Biochemist: Which surface of the target does the binder cover?

Structural biologist: The target is a glutaredoxin domain-containing protein from Blepharisma stoltei. The binder, an antibody Fv, lies across a helix near its N-terminus, an adjacent strand and nearby loops, a surface mixing hydrophobic and charged side chains. All the complexes are computer models, so every binding outcome is a prediction, not a measurement.

Biochemist: The target sequence is: MIKLFLRNFTHSFEQKQMALSLIESNPVIMFSRTTCPYCMQTKSVFKKMEIQPKIIEVDTEKEGDSIKSALKEITNQPTVPNIFIGGIHVGGYDELSEGLTSGSIQKKLKESKVPFKDIQR

The starting antibody is: VH: EVQLVESGGGLVQPGRSLRLSCAASGFTVSDYAMHWVRQAPGKGLEWVSGIIVIGDKTGYADSVKGRFTISRDNAKNSLYLQMNSLRAEDTALYYCAKDNGPGGGTDGGMDVWGQGTMVTVSS VL: DIQMTQSPSSVSASVGDRVTITCRATQGIFDFLAWYQQKPGKAPKLLIYAASKLQSGVPSRFSGSGSGTDFTLTISSLQPEDFATYYCQQGLMSPHTFGGGTKVEIK

Computed backbone of the complex, before any changes:
């Protein structure tokens, strides 16, 4: 009983550490599915900004389900796109778009020393 | 010119401490993940410790955890490895290395290495 | 911890041969894999990062492939200066472990 409980806790901890390592090791990262329309729109936004995010396609990765579960735990967001800048959770396409309008995304990019082309009024 | 120069190695008895230094030039040490990698004579490479940019998070190989501490001093543009409770198996050439990961990540590989500083732990 | 297994441990080949070195991770590491060359008495030199991207200044006869758990370094036409030991390394999770190395010997 105790050994099985500790093993299950250790697995959840390891999956969370994997997701955190991805987030912390990449200044701009999005978790995506290859067939997701909002993910395609997000990629287009980053391309216009001349940003090359790290992209993790959870539908093609062996660890994809584990990453999705860990991201839900970390952010309470089970959906893609799931976007992080400078280790900070942005959210999905709607939150990215709102943040570009408000300037909060540009601030995060500057603070993270990510070069970008500003595309928002 | 981008350069890393290690120092502080030497001959020490088991149980003693050493502090390794790594002076960086041509780049700002706080903009990149930084690593210590060691190589025992005639053996392969062993990752020892690293520090990443986001959150200044540190990591250690299991063989050194609790005994070694990585740090950096941004004012001196330098990386350090404090090595306590040294053992014979810590004998190695110690390299300092810069990761080229964008924004201080670790997906860029270690593109700049020093020439190493030798640490010998022997009675 | 993620363990990295390289094979073969050594290879003896002639100038002009194609040499293939493999590296396997004990769990998926996406493309967080680097390849290094080390010549005797020298610091390691980065060849490939992100599994397949060639580092600046590295000859195009070197290439990397793979993702997930299985990775390959290929030298398409071995040259005399390629006598060295080659290491893979994962950059996903601390500890950022190296493979055991592959010594390439020129006949």
């Amino acid at each position: 009983m105790i050994k099985l409980f500790l093993r299950n806790f250790t697995h959840s901890f390891e999956q969370k550490q994997m997701a955190l390592s991805l987030i912390e090791s990449n200044p701009v990262i999005m978790f995506s599915r290859t067939t997701c329309p909002y993910c395609m729109q997000t990629k287009s936004v980053f391309k216009k900004m001349e940003i090359q995010p790290k992209i993790i396609e959870v539908d093609t990765e062996k660890e994809g389900d584990s990453i999705k579960s860990a991201l839900k735990e970390i952010t309470n967001q089970p959906t893609v796109p799931n976007i992080f800048i400078g280790g900070i959770h942005v959210g999905g396409y709607d939150e990215l778009s709102e943040g570009l309008t408000s300037g909060s995304i540009q601030k995060k990019l500057k603070e993270s020393k990510v070069p970008f082309k500003d595309i928002q009024r | 010119e981008v350069q890393l120069v290690e120092s502080g190695g030497g001959l020490v008895q088991p149980g003693r401490s050493l502090r390794l230094s790594c002076a960086a030039s041509g780049f700002t040490v706080s903009d990149y993940a930084m690593h210590w990698v060691r190589q025992a004579p005639g053996k392969g490479l062993e990752w020892v410790s690293g520090i990443i940019v986001i959150g200044d998070k540190t990591g250690y190989a299991d063989s050194v955890k609790g005994r070694f501490t990585i740090s950096r001093d941004n004012a001196k543009n330098s990386l350090y490895l404090q090595m306590n409770s040294l053992r014979a198996e810590d004998t190695a050439l110690y390299y300092c290395a810069k990761d080229n990961g964008p924004g201080g990540g670790t997906d860029g590989g270690m593109d700049v290495w020093g020439q190493g500083t030798m640490v010998t732990v022997s009675s | 911890d993620i363990q990295m297994t390289q094979s073969p441990s050594s290879v003896s080949a002639s100038v002009g041969d194609r040499v293939t070195i493999t590296c396997r991770a004990t769990q998926g590491i996406f493309d967080f894999l680097a390849w290094y060359q080390q010549k005797p008495g020298k610091a390691p030199k980065l060849l490939i990062y992100a599994a397949s991207k060639l580092q600046s200044g590295v000859p195009s006869r070197f290439s990397g492939s793979g993702s997930g758990t299985d990775f390959t370094l290929t030298i398409s036409s071995l040259q005399p200066e390629d006598f060295a030991t080659y290491y893979c390394q994962q950059g996903l999770m601390s500890p950022h472990t190296f493979g055991g190395g592959t010594k390439v010997e020129i006949k």

How do we refer to residues?

Structural biologist: Numbering is sequential along each chain. H: and L: mark the antibody's heavy and light chains, and target residues have no prefix. Each step is compared with the template, the best design so far.

Biochemist: What does H:K57H do?

Structural biologist: The modelled interaction gets much weaker. H:Lys57, in CDR-H2, lies against Glu24 and forms a salt bridge with it; with histidine, no reliable complex emerges. Histidine is shorter and mostly neutral, so it probably cannot sustain that pairing. Lysine stays.

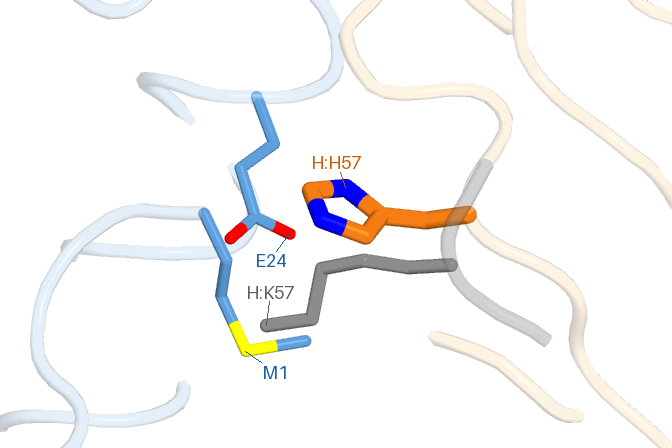
H:K57H near Met1 and Glu24, with the old side chain gray, the new one orange and target residues blue. Here and below, any dashes link polar atoms that lie close in one sampled model; a bond that most other predictions lack is treated as absent in the text.

Biochemist: And H:G105W/L:F32L?

Structural biologist: That strengthens the modelled interaction, and both enter the template. In CDR-H3, H:Trp105 only grazes Ser25, as glycine did. In CDR-L1, L:Leu32 loses most of the phenylalanine's contact with Leu22 and Lys54. The gains lie elsewhere: H:Gly104 makes a backbone hydrogen bond with Ser25, the L:Gly28 backbone bonds to Glu63, and L:Leu92 reaches Met18. The loops may settle better, but neither substitution can be credited alone.

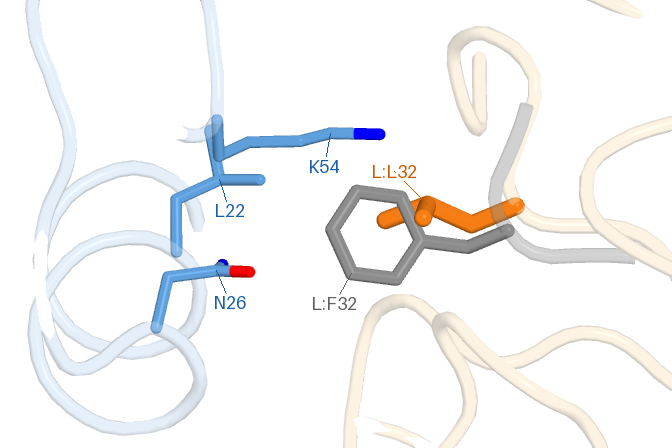
L:F32L with Leu22, Asn26 and Lys54.

Biochemist: What about H:K57H/H:W105T/L:L92V?

Structural biologist: The modelled interaction is far weaker, with no dependable pose, so the template stands. In it, L:Leu92 of CDR-L3 rests on Met18 and Leu22, and its backbone bonds to Ser21. Valine might fall short of that hydrophobic patch, but H:K57H is damaging enough alone that we learn little about the other substitutions.

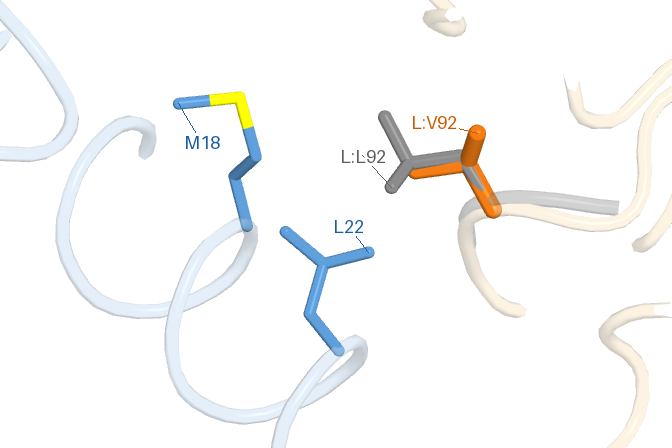
L:L92V laid onto the template's pose, with Met18 and Leu22.

Biochemist: How does H:I52R/L:F30I/L:L32Y fare?

Structural biologist: The modelled interaction gets stronger, giving a new template. In CDR-H2, H:Arg52 replaces isoleucine's contact on Glu24 with a hydrogen bond to Ser21. L:Ile30 sits on Leu22 and Ile56, a smaller footprint than the phenylalanine's. L:Tyr32 restores ring contact with Leu22 and Lys54 and hydrogen-bonds to Asn26, a plausible fit where a hydrophobic patch meets polar residues. H:Trp105 also settles onto Ser25 and Pro27, and the backbone bond with Ser25 passes from H:Gly104 to H:Thr106. The credit belongs to the set.

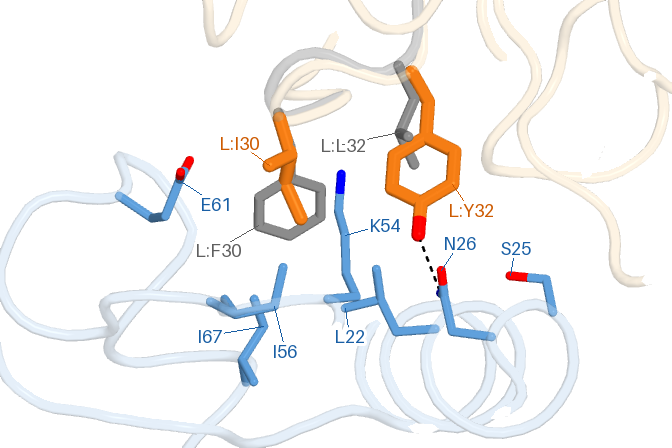
L:F30I/L:L32Y among Leu22, Asn26, Lys54, Ile56 and Glu61.

Biochemist: What happens with H:T106G?

Structural biologist: It makes the modelled interaction stronger and is kept. Yet this CDR-H3 residue loses its backbone hydrogen bond with Ser25 and now just brushes it. The contacts don't explain the gain; perhaps the loop sits more comfortably without a branched side chain.

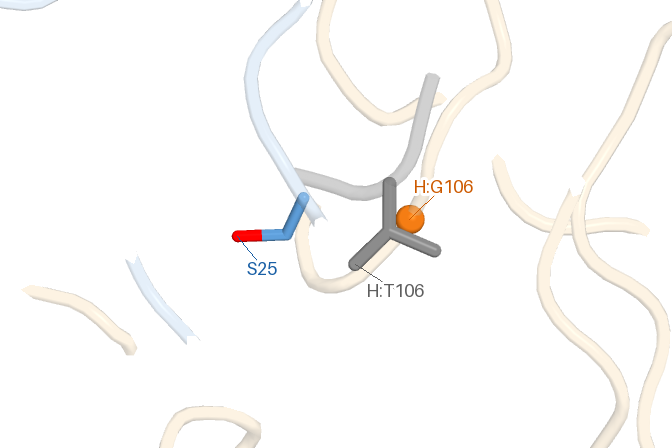
H:T106G beside Ser25.

Biochemist: And H:I54E?

Structural biologist: The modelled interaction weakens sharply. H:Ile54 in CDR-H2 leans on Glu24, whereas glutamate hardly meets it, and H:Trp105 loses Gly86. A new salt bridge from H:Arg52 to Glu24 and a hydrogen bond from L:Thr69 to Lys62 don't compensate. Repulsion between the neighboring acids is a likely cause. Isoleucine remains.

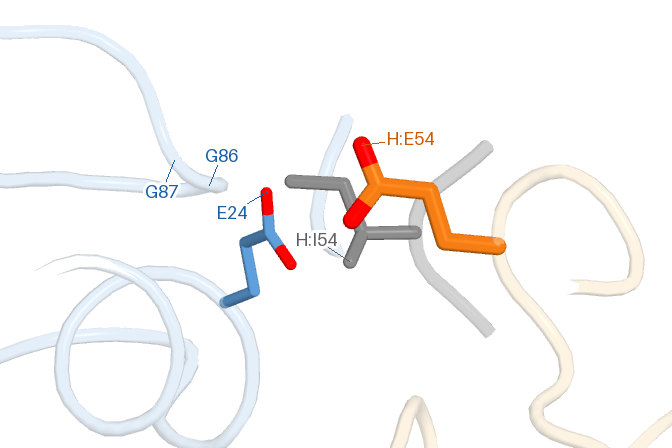
H:I54E with Glu24, Gly86 and Gly87.

Biochemist: What comes of H:W105F/L:I30Y?

Structural biologist: A much weaker modelled interaction, without a trustworthy pose, so neither is kept. In the template, H:Trp105 now spreads over Glu24, Ser25, Asn26, Pro27 and Gly86, while L:Ile30 fits against Leu22, Ile56 and Glu61. Phenylalanine may cover too little, or tyrosine may crowd its site; this step cannot separate them.

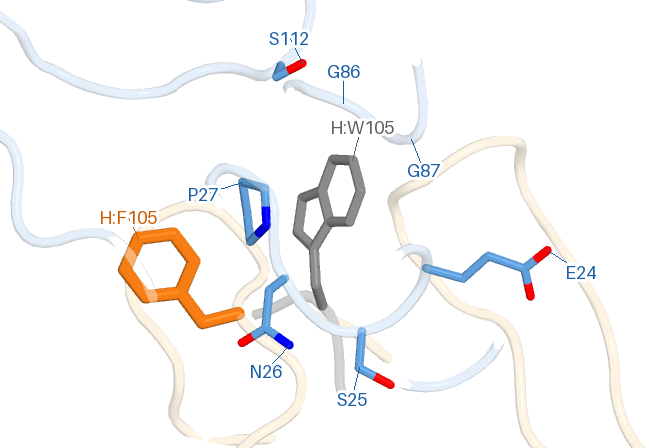
H:W105F with Glu24 through Pro27, Gly86 and Ser112.

Biochemist: What about H:G106P/L:G91N?

Structural biologist: The modelled interaction strengthens, and the pair is carried forward. H:Pro106 rests on Ser25, which glycine only skimmed, and H:Trp105 gains a hydrogen bond to the Ser112 backbone. L:Asn91 in CDR-L3, like the glycine before it, has no lasting target contact. The gain comes even though H:Asp31 loses its salt bridge with Lys113, and H:Ile54 and H:Lys57 stop packing against Glu24. Proline may stiffen the loop in a useful shape, though an indirect role for asparagine is possible.

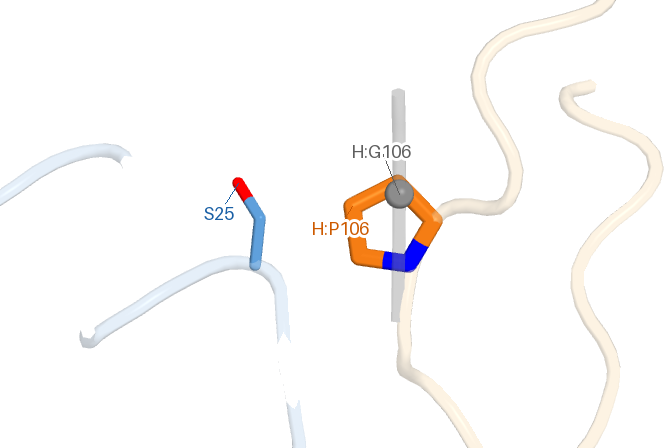
H:G106P beside Ser25.

Biochemist: How does H:G55Y turn out?

Structural biologist: The modelled interaction becomes far weaker. H:Gly55 in CDR-H2 has no stable contact, whereas tyrosine lies on Gly87 and hydrogen-bonds to its backbone. But the antibody shifts: H:Asp31 regains Lys113 and H:Ile54 meets Glu24 and Gly86, while H:Trp105 leaves Glu24, Ser25 and Asn26. The new contacts seem to cost a more valuable fit, and glycine stays.

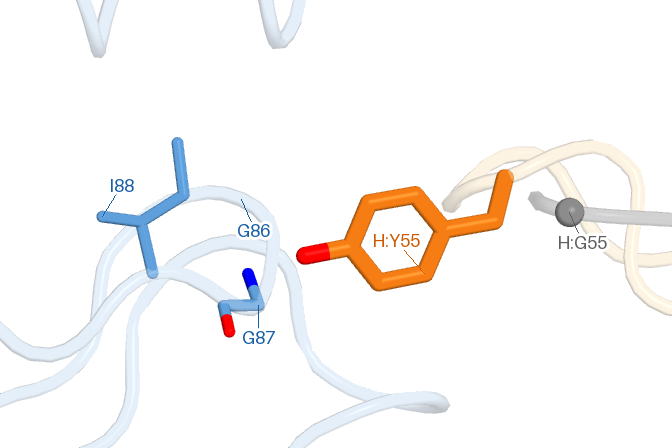
H:G55Y with Gly86, Gly87 and Ile88.

Biochemist: And H:D56G?

Structural biologist: The modelled interaction gets weaker, so the template keeps aspartate. Neither residue holds a contact with the target, which leaves the loss unexplained. Glycine might loosen CDR-H2 just beside H:Lys57.

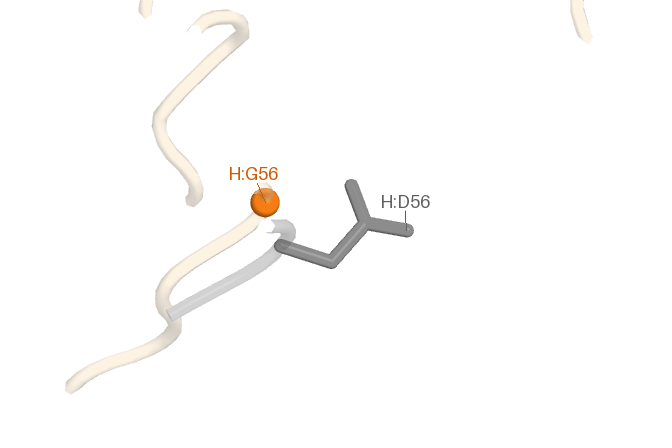
H:D56G, with no target residue close enough to draw.

Biochemist: What does H:W105N/L:D31Y do?

Structural biologist: It greatly weakens the modelled interaction, and no convincing pose remains. Asparagine is too small to cover the tryptophan's surface around Pro27, and tyrosine cannot reproduce the salt bridge from L:Asp31 in CDR-L1 to Lys54. Either loss could be responsible, and the template is unchanged.

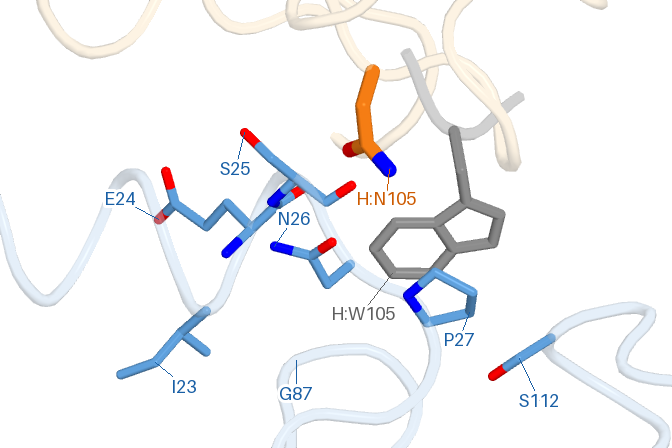
H:W105N laid onto the template's pose, with Ile23 through Pro27, Gly87 and Ser112.

Biochemist: What about L:Y32K/L:M93T?

Structural biologist: Here the modelled interaction is much weaker and the pose uncertain, so both are dropped. Lysine would replace the ring that lies on Leu22 and bonds to Asn26 with a positive charge beside Lys54. Threonine is shorter and more polar than L:Met93, which reaches from CDR-L3 to Gln17 and Met18. Both could hurt.

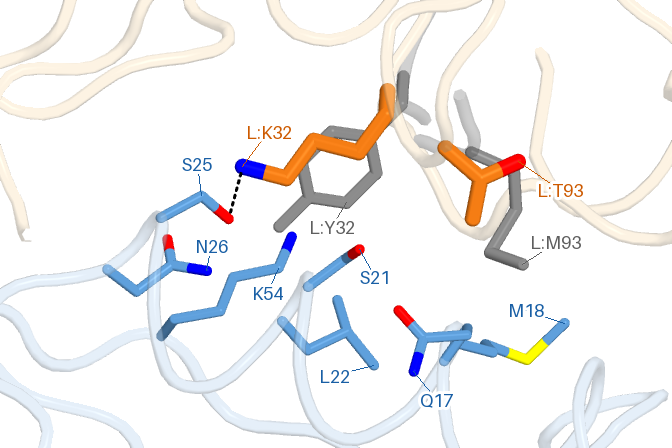
L:Y32K/L:M93T with Gln17, Met18, Leu22, Asn26 and Lys54.

Biochemist: And L:M93V by itself?

Structural biologist: The modelled interaction is essentially unchanged. Valine contacts Gln17 and Met18 as methionine does, suggesting that a shorter hydrophobic side chain suffices. With nothing gained, methionine stays.

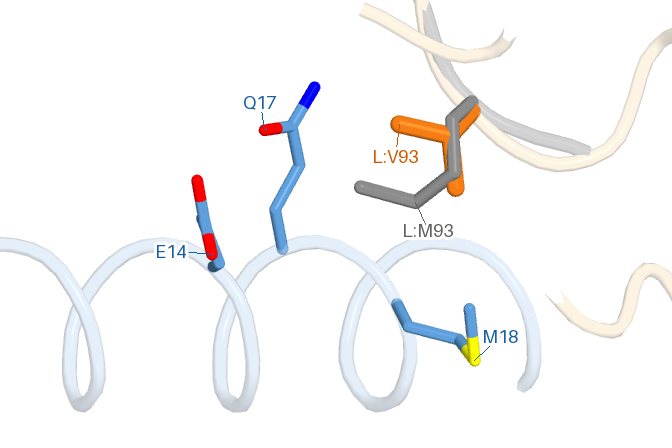
L:M93V with Glu14, Gln17 and Met18.

Biochemist: What happens with H:W105A/L:M93D?

Structural biologist: The modelled interaction gets far weaker, and the antibody cannot be placed reliably. Alanine offers neither the tryptophan's broad face nor its side-chain hydrogen bond donor, and aspartate would press a charge against Met18. Their shares are unknown, and neither is retained.

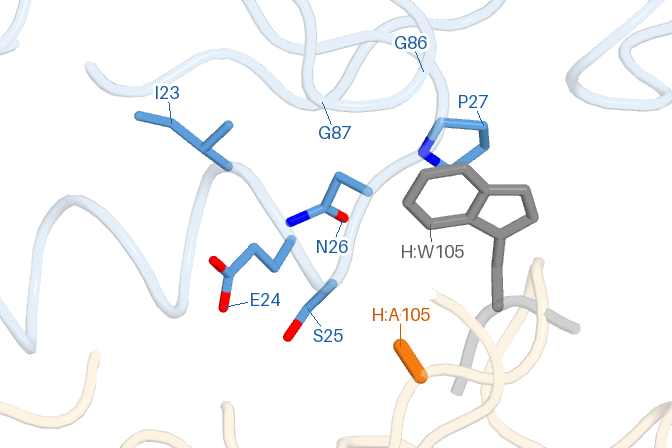
H:W105A laid onto the template's pose, with Ile23 through Pro27, Gly86 and Gly87.

Biochemist: How about L:Y32D/L:L92Q?

Structural biologist: That leaves the modelled interaction much weaker, with no credible pose. L:Tyr32 and L:Leu92 both cover Leu22, and the leucine also covers Met18. Aspartate could in principle pair with Lys54, but making both positions so polar probably leaves the hydrophobic patch poorly matched. The template holds.

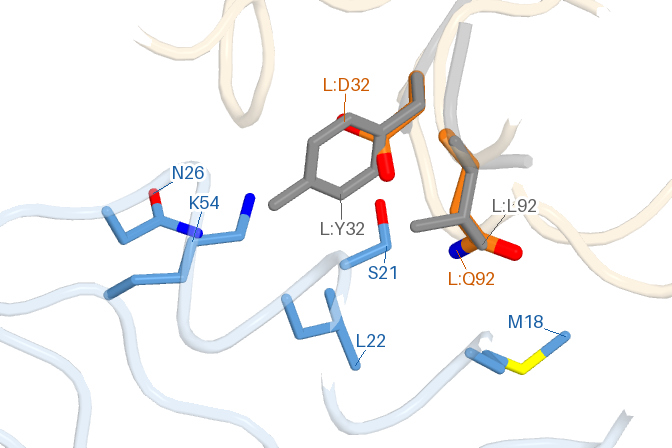
L:Y32D/L:L92Q laid onto the template's pose, with Met18, Leu22, Asn26 and Lys54.

Biochemist: What does H:W105G do?

Structural biologist: The modelled interaction weakens. Of the tryptophan's broad contact and its bond to Ser112, only a light touch on Pro27 remains. The antibody shifts, H:Pro106 leaves Ser25, and H:Asp31 and H:Ile54 resume their starting contacts with Lys113, Glu24 and Gly86. This isolates the tryptophan's contribution, and it stays. The loss is milder than in the combinations that remove it, so their other substitutions may well add damage.

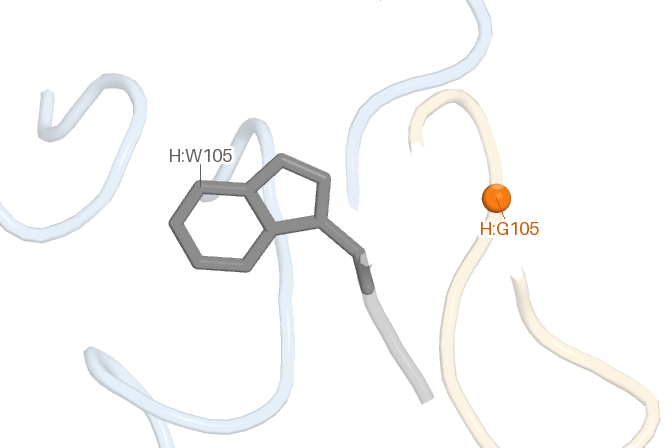
H:W105G with the old binder laid onto the new pose, and no target residue close enough to draw.

Biochemist: And H:R52K/L:I30F/L:Y32D?

Structural biologist: The modelled interaction is far weaker and has no reliable pose, so none is adopted. Lysine may not reproduce arginine's hydrogen bond to Ser21, and aspartate again removes the ring from Leu22 and Lys54. Phenylalanine is accommodated at L:30 in the starting design, which makes L:Y32D the likelier suspect, though it is never tested alone.

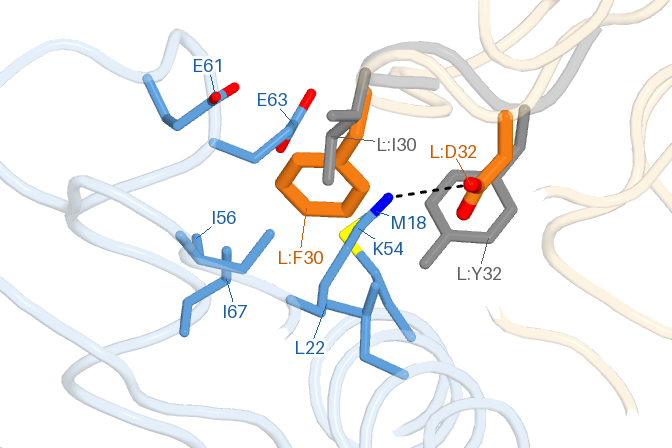
L:I30F/L:Y32D among Met18, Leu22, Lys54, Ile56 and Glu61.

Biochemist: Which design is best overall?

Structural biologist: The template formed by H:G106P/L:G91N. Relative to the start it carries H:I52R/H:G105W/H:T106P/L:F30I/L:F32Y/L:G91N, its modelled interaction is much stronger, and its interface is confidently predicted.

Its sequence is: VH: EVQLVESGGGLVQPGRSLRLSCAASGFTVSDYAMHWVRQAPGKGLEWVSGIRVIGDKTGYADSVKGRFTISRDNAKNSLYLQMNSLRAEDTALYYCAKDNGPGGWPDGGMDVWGQGTMVTVSS VL: DIQMTQSPSSVSASVGDRVTITCRATQGIIDYLAWYQQKPGKAPKLLIYAASKLQSGVPSRFSGSGSGTDFTLTISSLQPEDFATYYCQQNLMSPHTFGGGTKVEIK

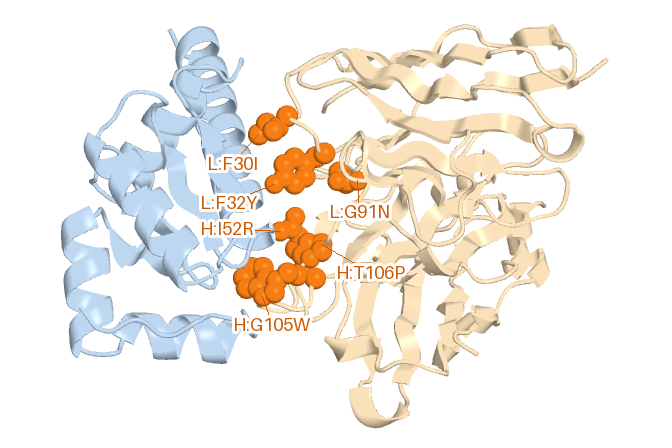
The whole final complex, target pale blue and binder pale orange, with side chains that differ from the start as orange spheres.

Biochemist: So what does this target want from a binder?

Structural biologist: The predictions favor hydrophobic cover for Met18, Leu22 and Ile56, supplied by L:Ile30, L:Leu92 and L:Met93, where valine also serves. At the edge of that patch, L:Tyr32 combines a ring with a hydrogen bond to Asn26. They also favor the large face of H:Trp105 across Glu24 through Pro27 and Gly86, with H:Pro106 beside it on Ser25.

Around these, the preferred design pairs opposite charges, H:Lys57 with Glu24 and L:Asp31 with Lys54. H:Arg52 hydrogen-bonds to Ser21, while the L:Gly28 backbone and framework residue L:Thr69 bond to Glu63 and Lys62. Support is firmest for H:Lys57 and H:Trp105, since replacing either alone weakens the modelled interaction.

The predictions argue against histidine at H:57, an acid at H:54 near Glu24, a bulky ring at H:55 and glycine at H:56 or H:105. Less certainly, because those substitutions come in combinations, they argue against charged or small polar residues at L:32 and polar ones at L:92 and L:93. An added contact is favored only if it doesn't cost the fit already in place.